Antibody Fv variants against a Pseudomonas DUF3077 domain-containing protein

Target sequence: MTMKLVPDPPASTTRPDSGPTLISFEDQLNSAWDVLSCAYATAYECGDSLHGQQRNLAMAAVHLVAQAQAMLEQMIEHLPKGVGVGEGG

Starting Fv: VH: QVQLQESGPGLVKPSQTLSLTCSFSGFSVPTSRITIGWIRQPSGKGLEWLAHIFGTGSKFYNPSLKSRLTISKDTSKNQVSLKITSVTAADTAVYFCAHVNTVYGSFDYWGQGTLVTVSS VL: DIQMTQSTSSLSASVGDRVTITCRASQSISSYLNWYQQKPGKAVKLLIYYASSLQSGVPSRFSGSGSGTDYTLTISSLQQEDFATYFCQQGFDFPWTFGQGTKLEIK

Backbone model:
Amino acid sequence: MTMKLVPDPPASTTRPDSGPTLISFEDQLNSAWDVLSCAYATAYECGDSLHGQQRNLAMAAVHLVAQAQAMLEQMIEHLPKGVGVGEGG
Amino acid sequence: QVQLQESGPGLVKPSQTLSLTCSFSGFSVPTSRITIGWIRQPSGKGLEWLAHIFGTGSKFYNPSLKSRLTISKDTSKNQVSLKITSVTAADTAVYFCAHVNTVYGSFDYWGQGTLVTVSS
Amino acid sequence: DIQMTQSTSSLSASVGDRVTITCRASQSISSYLNWYQQKPGKAVKLLIYYASSLQSGVPSRFSGSGSGTDYTLTISSLQQEDFATYFCQQGFDFPWTFGQGTKLEIK
């Protein structure tokens, strides 16, 4: 029996969906950032009960999550204005 | 420009609760992406990390003090608070708040610190 | 807990000197090592993060190096304003911990 260790991929933002009822690309990036904040806290809690090398591996994972968050922040900060769907024109 | 300012009681009696507030401003990102931490320094001694809180609300405490610490935030006021219960003379220190860079585990902007003395 | 040791508590040096301050961790911290400057009555200032990256606004005479358990902060040509206490800090594992500090005094 194997556990699923990799979360499902996020919903694609490349579909040409229209309408204001859809989460914007920027909102999706912000939501991913929030999920990673939860993953940070979760990985930390897992590592907090461990010792030695297993603890070190868990803390390395915490740092990798933090790096992913920083990457998302860079994407959000450099997002072209008006990224979205249904632009007229 | 980033600014952080601590506010505290100055003097606290033993066994009481110490309450500190950090007011911050000047960040160019939303408050949900701002992580604030607390560090203290007893006179003539080293620095000790106490806690930090993500802008989203996740909280991290120094395990040796966790049972006495409560960190919280008020997003509408750009404030983070720290409470330390059951204080003793060992809690006498200058208390700093600082912005935390969680990627590197560093404190990249600090307040000027506020002295708290625990004395009967 | 990861212990951070700065074996030298006080150094005397003259303006223009090259100064090195050392820091040792009780286990590998994978370069998650940060350096701070503290002057009396002033806010603490981050100088170096991630062992060797210079914080914005910090003069280039400050540099950091090291890996694993052994790290150094170097001031290549000491200036009058550099007389302060310097702390190392590991950001690898909680609790994040600091060295006891090295006070740099004028000779």

The site lay on a helical surface of the target, a DUF3077 domain-containing protein from Pseudomonas. Binder residues are marked HC (heavy chain) or LC (light chain), and unmarked residues belong to the target. Numbering is sequential along each chain and follows no antibody scheme.

In the starting complex, the HC loops covered W33, Y40, A41 and Y44 and reached A66, Q67, E73 and I76. The LC loops met Y44, R55, N56, M59 and H63. All structures and binding outcomes were computed, and none was tested by experiment. Each design was made from the current lead, initially the starting Fv, and compared with it.

(1) HC R33->Y was paired with LC F94->Y. The CDR-H1 arginine had rested against W33, E73 and I76, while the CDR-L3 phenylalanine had touched Y44 and hydrogen-bonded to R55 through its backbone. With both mutations, binding was expected to decrease sharply. No reliable pose emerged, so contacts could not show which mutation was responsible.

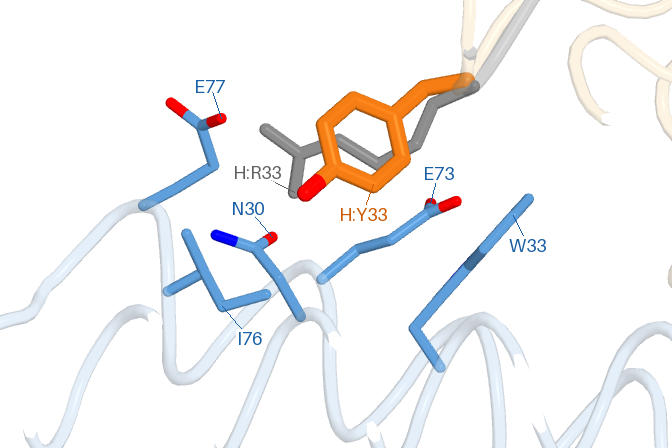
HC R33->Y is overlaid on the earlier pose near W33, E73 and I76, with the old side chain gray, the new one orange and target residues blue. Each close-up shows one of several predicted models, with close polar atoms joined by dashes; the text follows the consensus of the predictions, so the two can differ.

(2) HC F54->M changed a CDR-H2 residue that lay against Y40, and HC T102->L changed a CDR-H3 residue that grazed Y40, H63 and A66. The predicted verdict was improvement, and this design became the current lead. HC M54 contacted both S37 and Y40, and HC L102 settled against Y40. Fuller nonpolar coverage of that ring probably helped, although neither mutation was tested alone.

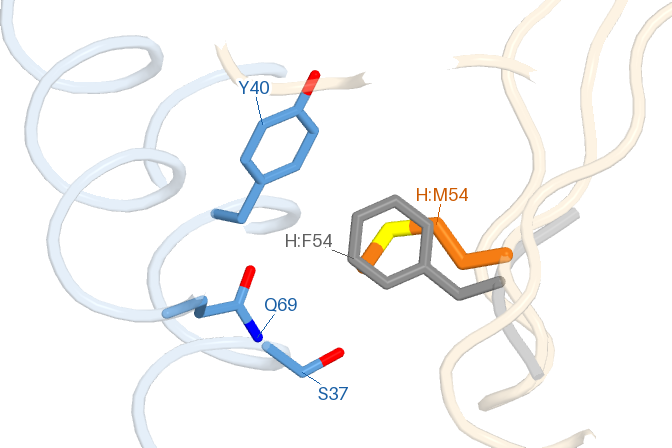
HC F54->M is shown with S37, Y40 and Q69.

(3) LC G91->E and LC F94->H both fell in CDR-L3. The glycine backbone had hydrogen-bonded to H63, and the phenylalanine had contacted Y44 and R55. The computed result was a probable impairment. LC H94 kept Y44 contact and added a hydrogen bond to it, but LC E91 only brushed H63, which also lost its bond to HC V103 and its packing with LC F92. A charged side chain in place of glycine may have disturbed the close fit around H63.

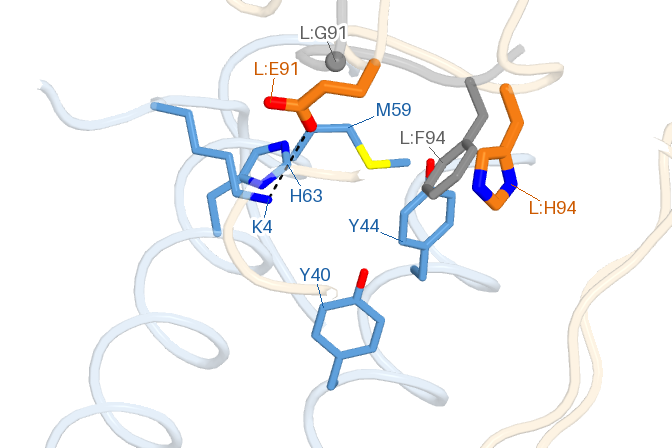
LC F94->H and LC G91->E are shown with Y40, Y44, M59 and H63.

(4) HC S28->R and HC R33->N altered CDR-H1. The serine had skimmed E77, while in the current lead the arginine hydrogen-bonded to N30 and lay against W33 and E73. The modelled interaction suffered badly, and the Fv could not be placed with confidence. Asparagine lacks the reach and charge of arginine, a plausible cause that could not be separated from the other mutation.

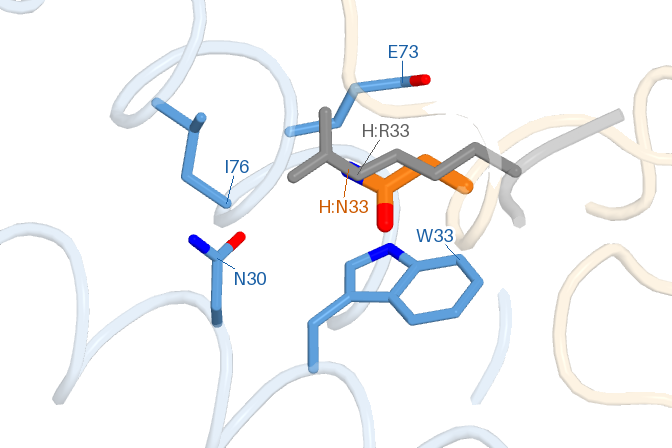
HC R33->N is shown with N30, W33, E73 and I76.

(5) HC V103->E replaced a CDR-H3 valine that sat against A66 and Q67 and made a backbone hydrogen bond to H63. Set against the current lead, the variant was predicted to be a far weaker binder. It yielded no dependable pose. The likely difficulty was burying a carboxylate where a small nonpolar group had met the helix.

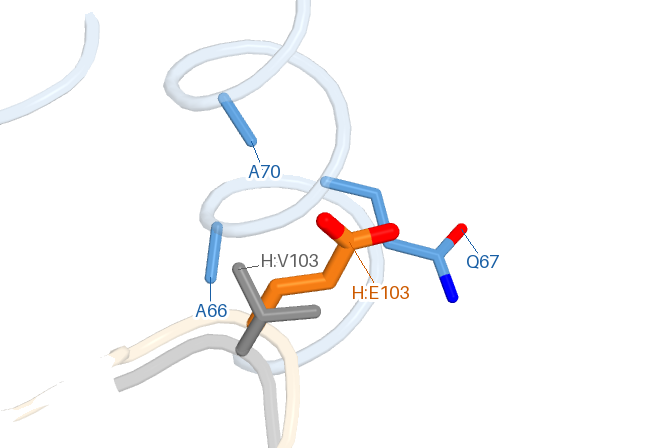
HC V103->E is shown with A66, Q67 and A70.

(6) HC T56->M changed a CDR-H2 threonine that touched W33 and hydrogen-bonded to S37. Binding was expected to stay about level, and the current lead was retained. Methionine packed against both W33 and S37, so the added contact may have offset the lost hydrogen bond.

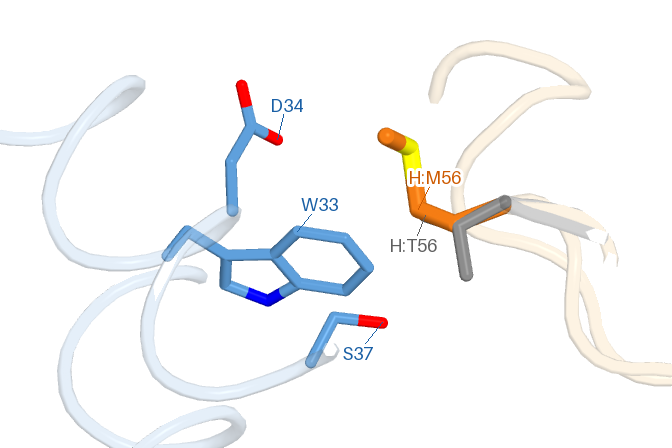
HC T56->M is shown with W33, D34 and S37.

(7) HC M54->F was combined with HC V100->I. The methionine had contacted S37 and Y40, whereas the CDR-H3 valine had no persistent target contact. For this pair, the predicted verdict was impairment. HC F54 touched the same two residues and HC I100 made no lasting contact, so the contacts left the decline unexplained.

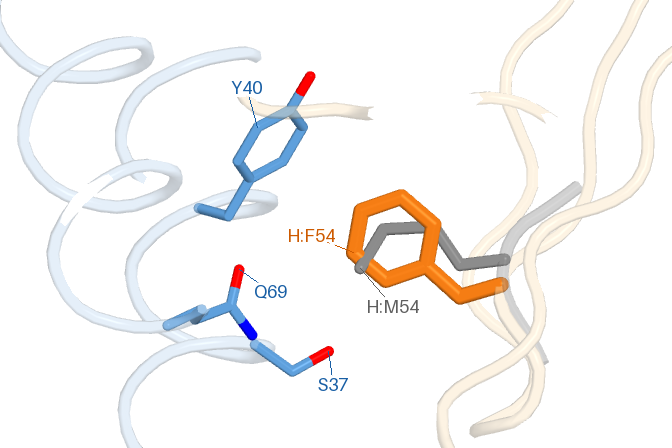
HC M54->F is shown with S37, Y40 and Q69.

(8) HC S28->N changed the serine bordering E77, and LC Y32->W changed a CDR-L1 tyrosine resting on H63. The prediction was a probable loss of binding strength. LC W32 still met H63 and HC N28 had no stable contact, while the hydrogen bonds from HC R33 to N30 and from HC V103 to H63 disappeared. The larger ring may have nudged neighboring loops, although its effect was not isolated.

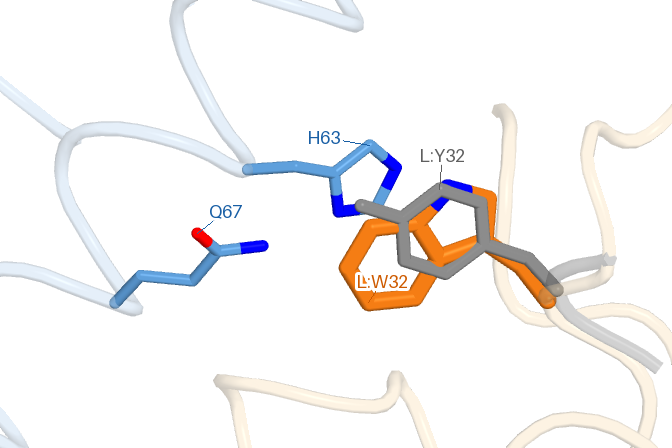
LC Y32->W is shown with H63 and Q67.

(9) HC M54->Q and LC F92->Q replaced the methionine on S37 and Y40 and a CDR-L3 phenylalanine spanning N56, M59 and H63. The modelled interaction suffered. HC Q54 hydrogen-bonded to S37 and LC Q92 kept the backbone bond to H63, but the packing at both positions was gone. Polar contact apparently did not make up for the lost nonpolar surface.

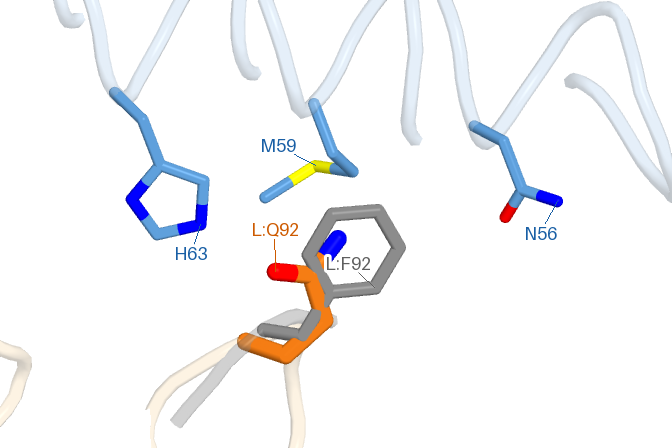
LC F92->Q is shown with N56, M59 and H63.

(10) HC T56->G was paired with LC D93->Q. The threonine had engaged W33 and S37, and the CDR-L3 aspartate had lain against R55 and M59, forming a salt bridge with R55. The variant was predicted to be a weaker binder than the current lead. HC G56 no longer held the target, while LC Q93 kept its packing but exchanged the salt bridge for hydrogen bonds to R55 and N56. Either loss could have outweighed a new contact between HC F60 and A41.

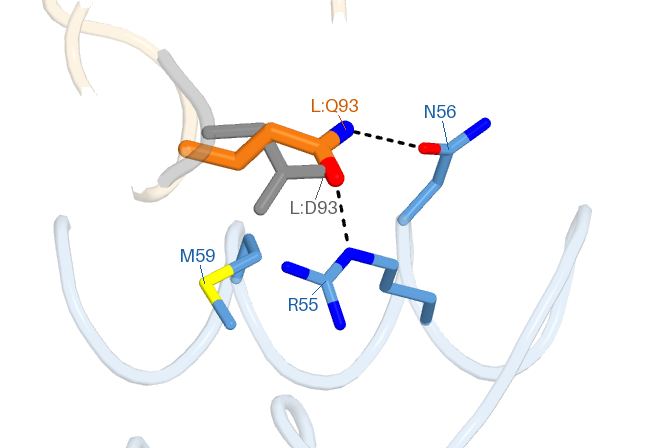
LC D93->Q is shown with R55, N56 and M59.

(11) HC L102->N changed the leucine on Y40, and LC F92->S changed the ring across N56, M59 and H63. Binding was expected to decrease. HC N102 still touched Y40, but LC S92 retained only its backbone bond to H63. The bonds to H63 from HC V103 and LC G91 were lost, as was the contact of HC M54 with S37. The phenylalanine may therefore have helped to brace the surrounding interface.

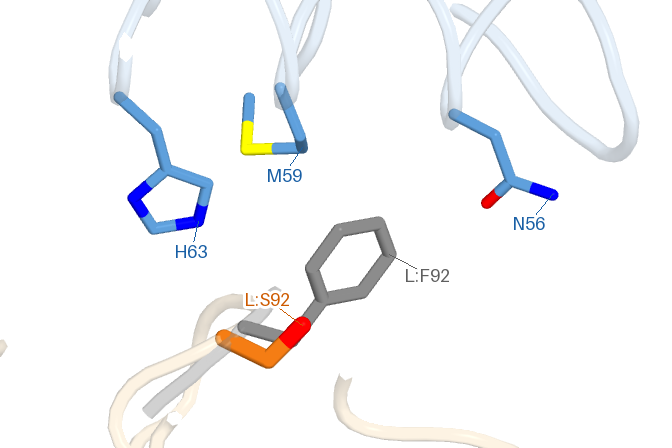
LC F92->S is shown with N56, M59 and H63.

(12) HC M54->F and LC Y32->F altered the methionine on S37 and Y40 and the tyrosine on H63. The computed verdict was impairment. Both new rings kept those partners, but the pose shifted and HC F60 gained contact with A41. The contacts offered no clear cause. Together with designs 2 and 7, the result suggested a preference for methionine at HC position 54, although a second mutation was always present.

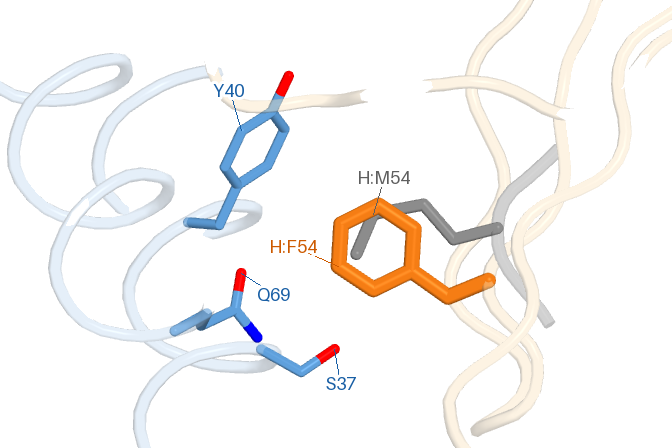
HC M54->F is shown beside S37, Y40 and Q69.

(13) HC S28->R was combined with HC F60->M. The serine had grazed E77, and the CDR-H2 phenylalanine had bridged Y40 and Y44. The prediction was a large impairment. HC R28 only grazed E77 too, HC M60 kept Y44 but lost Y40, and HC M54 lost S37. Spanning both tyrosines may require a ring, but HC S28->R, also present in design 4, could have contributed.

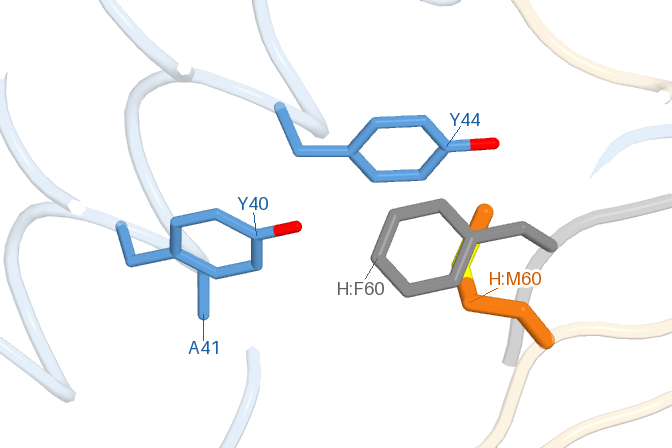
HC F60->M is shown with Y40, A41 and Y44.

(14) HC F60->Y changed the same bridging ring, and LC W96->Y changed a CDR-L3 residue without regular target contact. The modelled interaction benefited, and both mutations entered the current lead. HC Y60 still spanned Y40 and Y44, LC Y96 made no lasting contact, and S37 lost its contacts with HC M54 and HC T56. These changes did not account for the gain, which could have come from either mutation.

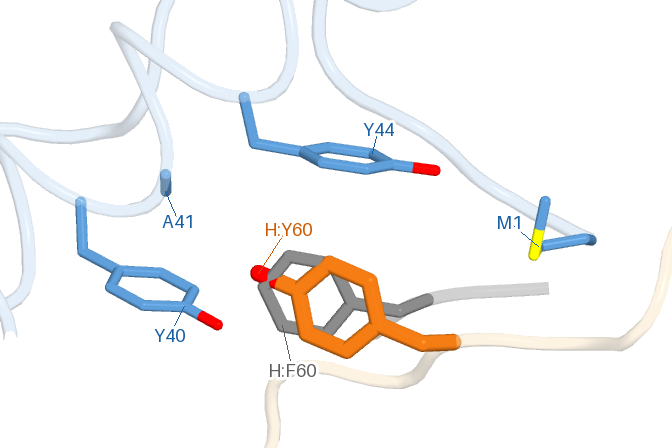
HC F60->Y is shown with Y40, A41 and Y44.

(15) LC F94->M replaced the phenylalanine lying against Y44. The variant was predicted to be a stronger binder and became the current lead. LC M94 had the same partner, so the gain from this single mutation may have reflected a flexible side chain fitting the Y44 ring more closely.

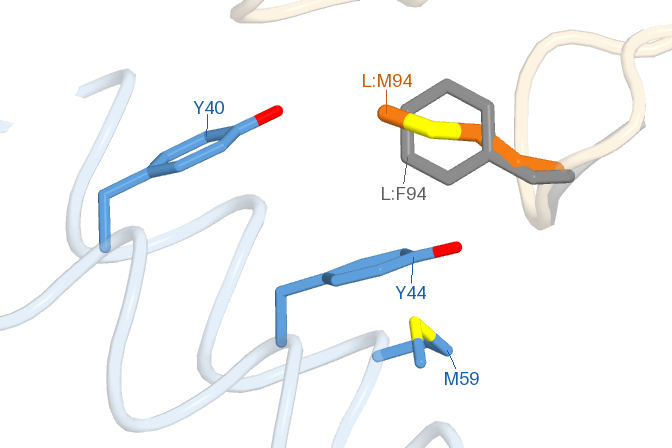
LC F94->M is shown with Y40, Y44 and M59.

(16) HC Y60->E and LC F92->M replaced the ring on Y40 and Y44 and the ring on N56, M59 and H63. Binding was expected to decrease greatly. The Fv adopted a different pose, in which HC E60 formed a salt bridge with R55 but lay near the like-charged D48, and LC M92 met Q53. Losing both aromatic groups probably removed support for the original arrangement.

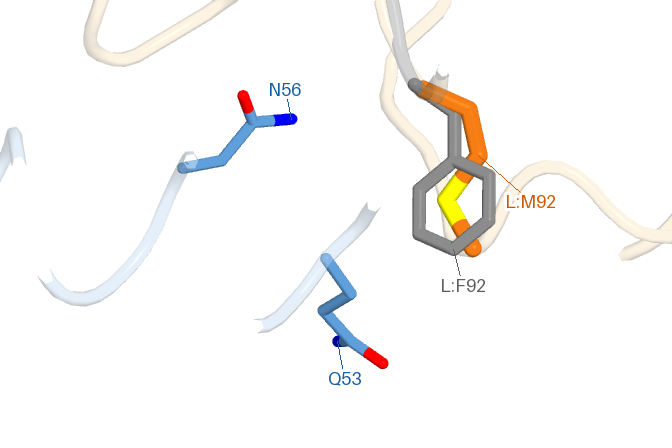
LC F92->M is shown with Q53 and N56, with the old binder overlaid on the new pose.

(17) HC R33->E reversed the charge of the residue that hydrogen-bonded to N30 and lay against W33 and E73. The predicted verdict was severe impairment, and no trustworthy pose was obtained. Glutamate may have been repelled by E73. Since the designs with tyrosine or asparagine here also fared very poorly, the loss of arginine itself probably mattered.

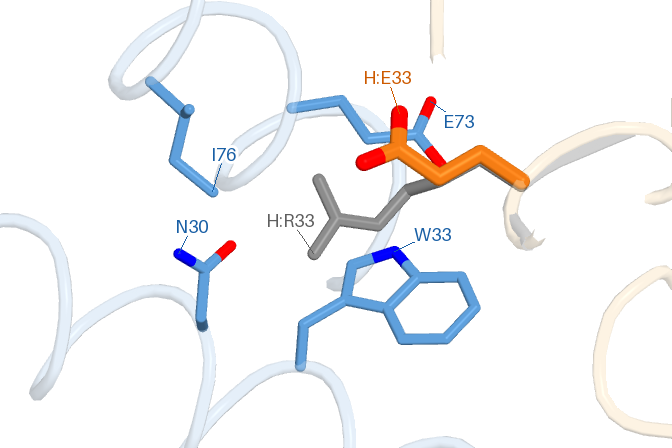
HC R33->E is overlaid on the earlier pose near N30, W33, E73 and I76.

Design 15 was the best overall, with a confidently modelled interface and far better predicted binding than the starting Fv. It carried HC F54->M, HC F60->Y, HC T102->L, LC F94->M and LC W96->Y.

Final Fv: VH: QVQLQESGPGLVKPSQTLSLTCSFSGFSVPTSRITIGWIRQPSGKGLEWLAHIMGTGSKYYNPSLKSRLTISKDTSKNQVSLKITSVTAADTAVYFCAHVNLVYGSFDYWGQGTLVTVSS VL: DIQMTQSTSSLSASVGDRVTITCRASQSISSYLNWYQQKPGKAVKLLIYYASSLQSGVPSRFSGSGSGTDYTLTISSLQQEDFATYFCQQGFDMPYTFGQGTKLEIK

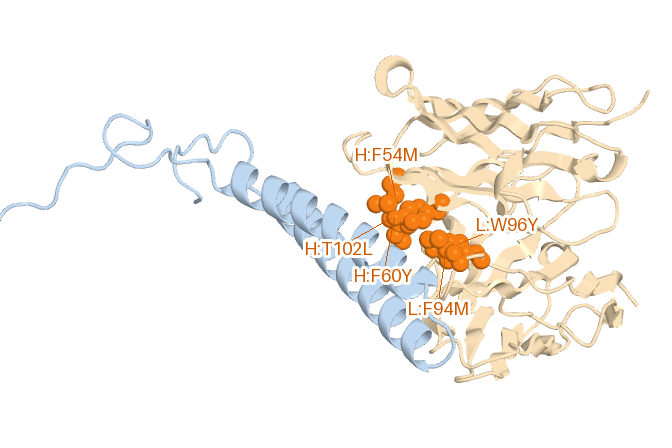
The final complex is shown with the target pale blue, the binder pale orange and side chains that differ from the start as orange spheres.

The predictions favored largely nonpolar coverage of Y40 and Y44, with an aromatic ring at HC position 60 flanked by HC M54, HC L102 and LC M94. Of the retained mutations, only LC F94->M was assessed alone. Around H63, they favored the rings of LC Y32 and LC F92, the compact LC G91 and the small nonpolar HC V103, the last three supplying backbone hydrogen bonds. Charge was favored where the target complemented it, with HC R33 beside W33 and E73 and LC D93 opposite R55. HC position 56 accepted threonine or methionine against W33.

The predictions argued most strongly against glutamate at HC position 103 and against designs lacking HC R33 or the ring at HC position 60. They also disfavored designs with a polar residue in place of LC F92, although that evidence, like that for HC position 60, came from paired mutations.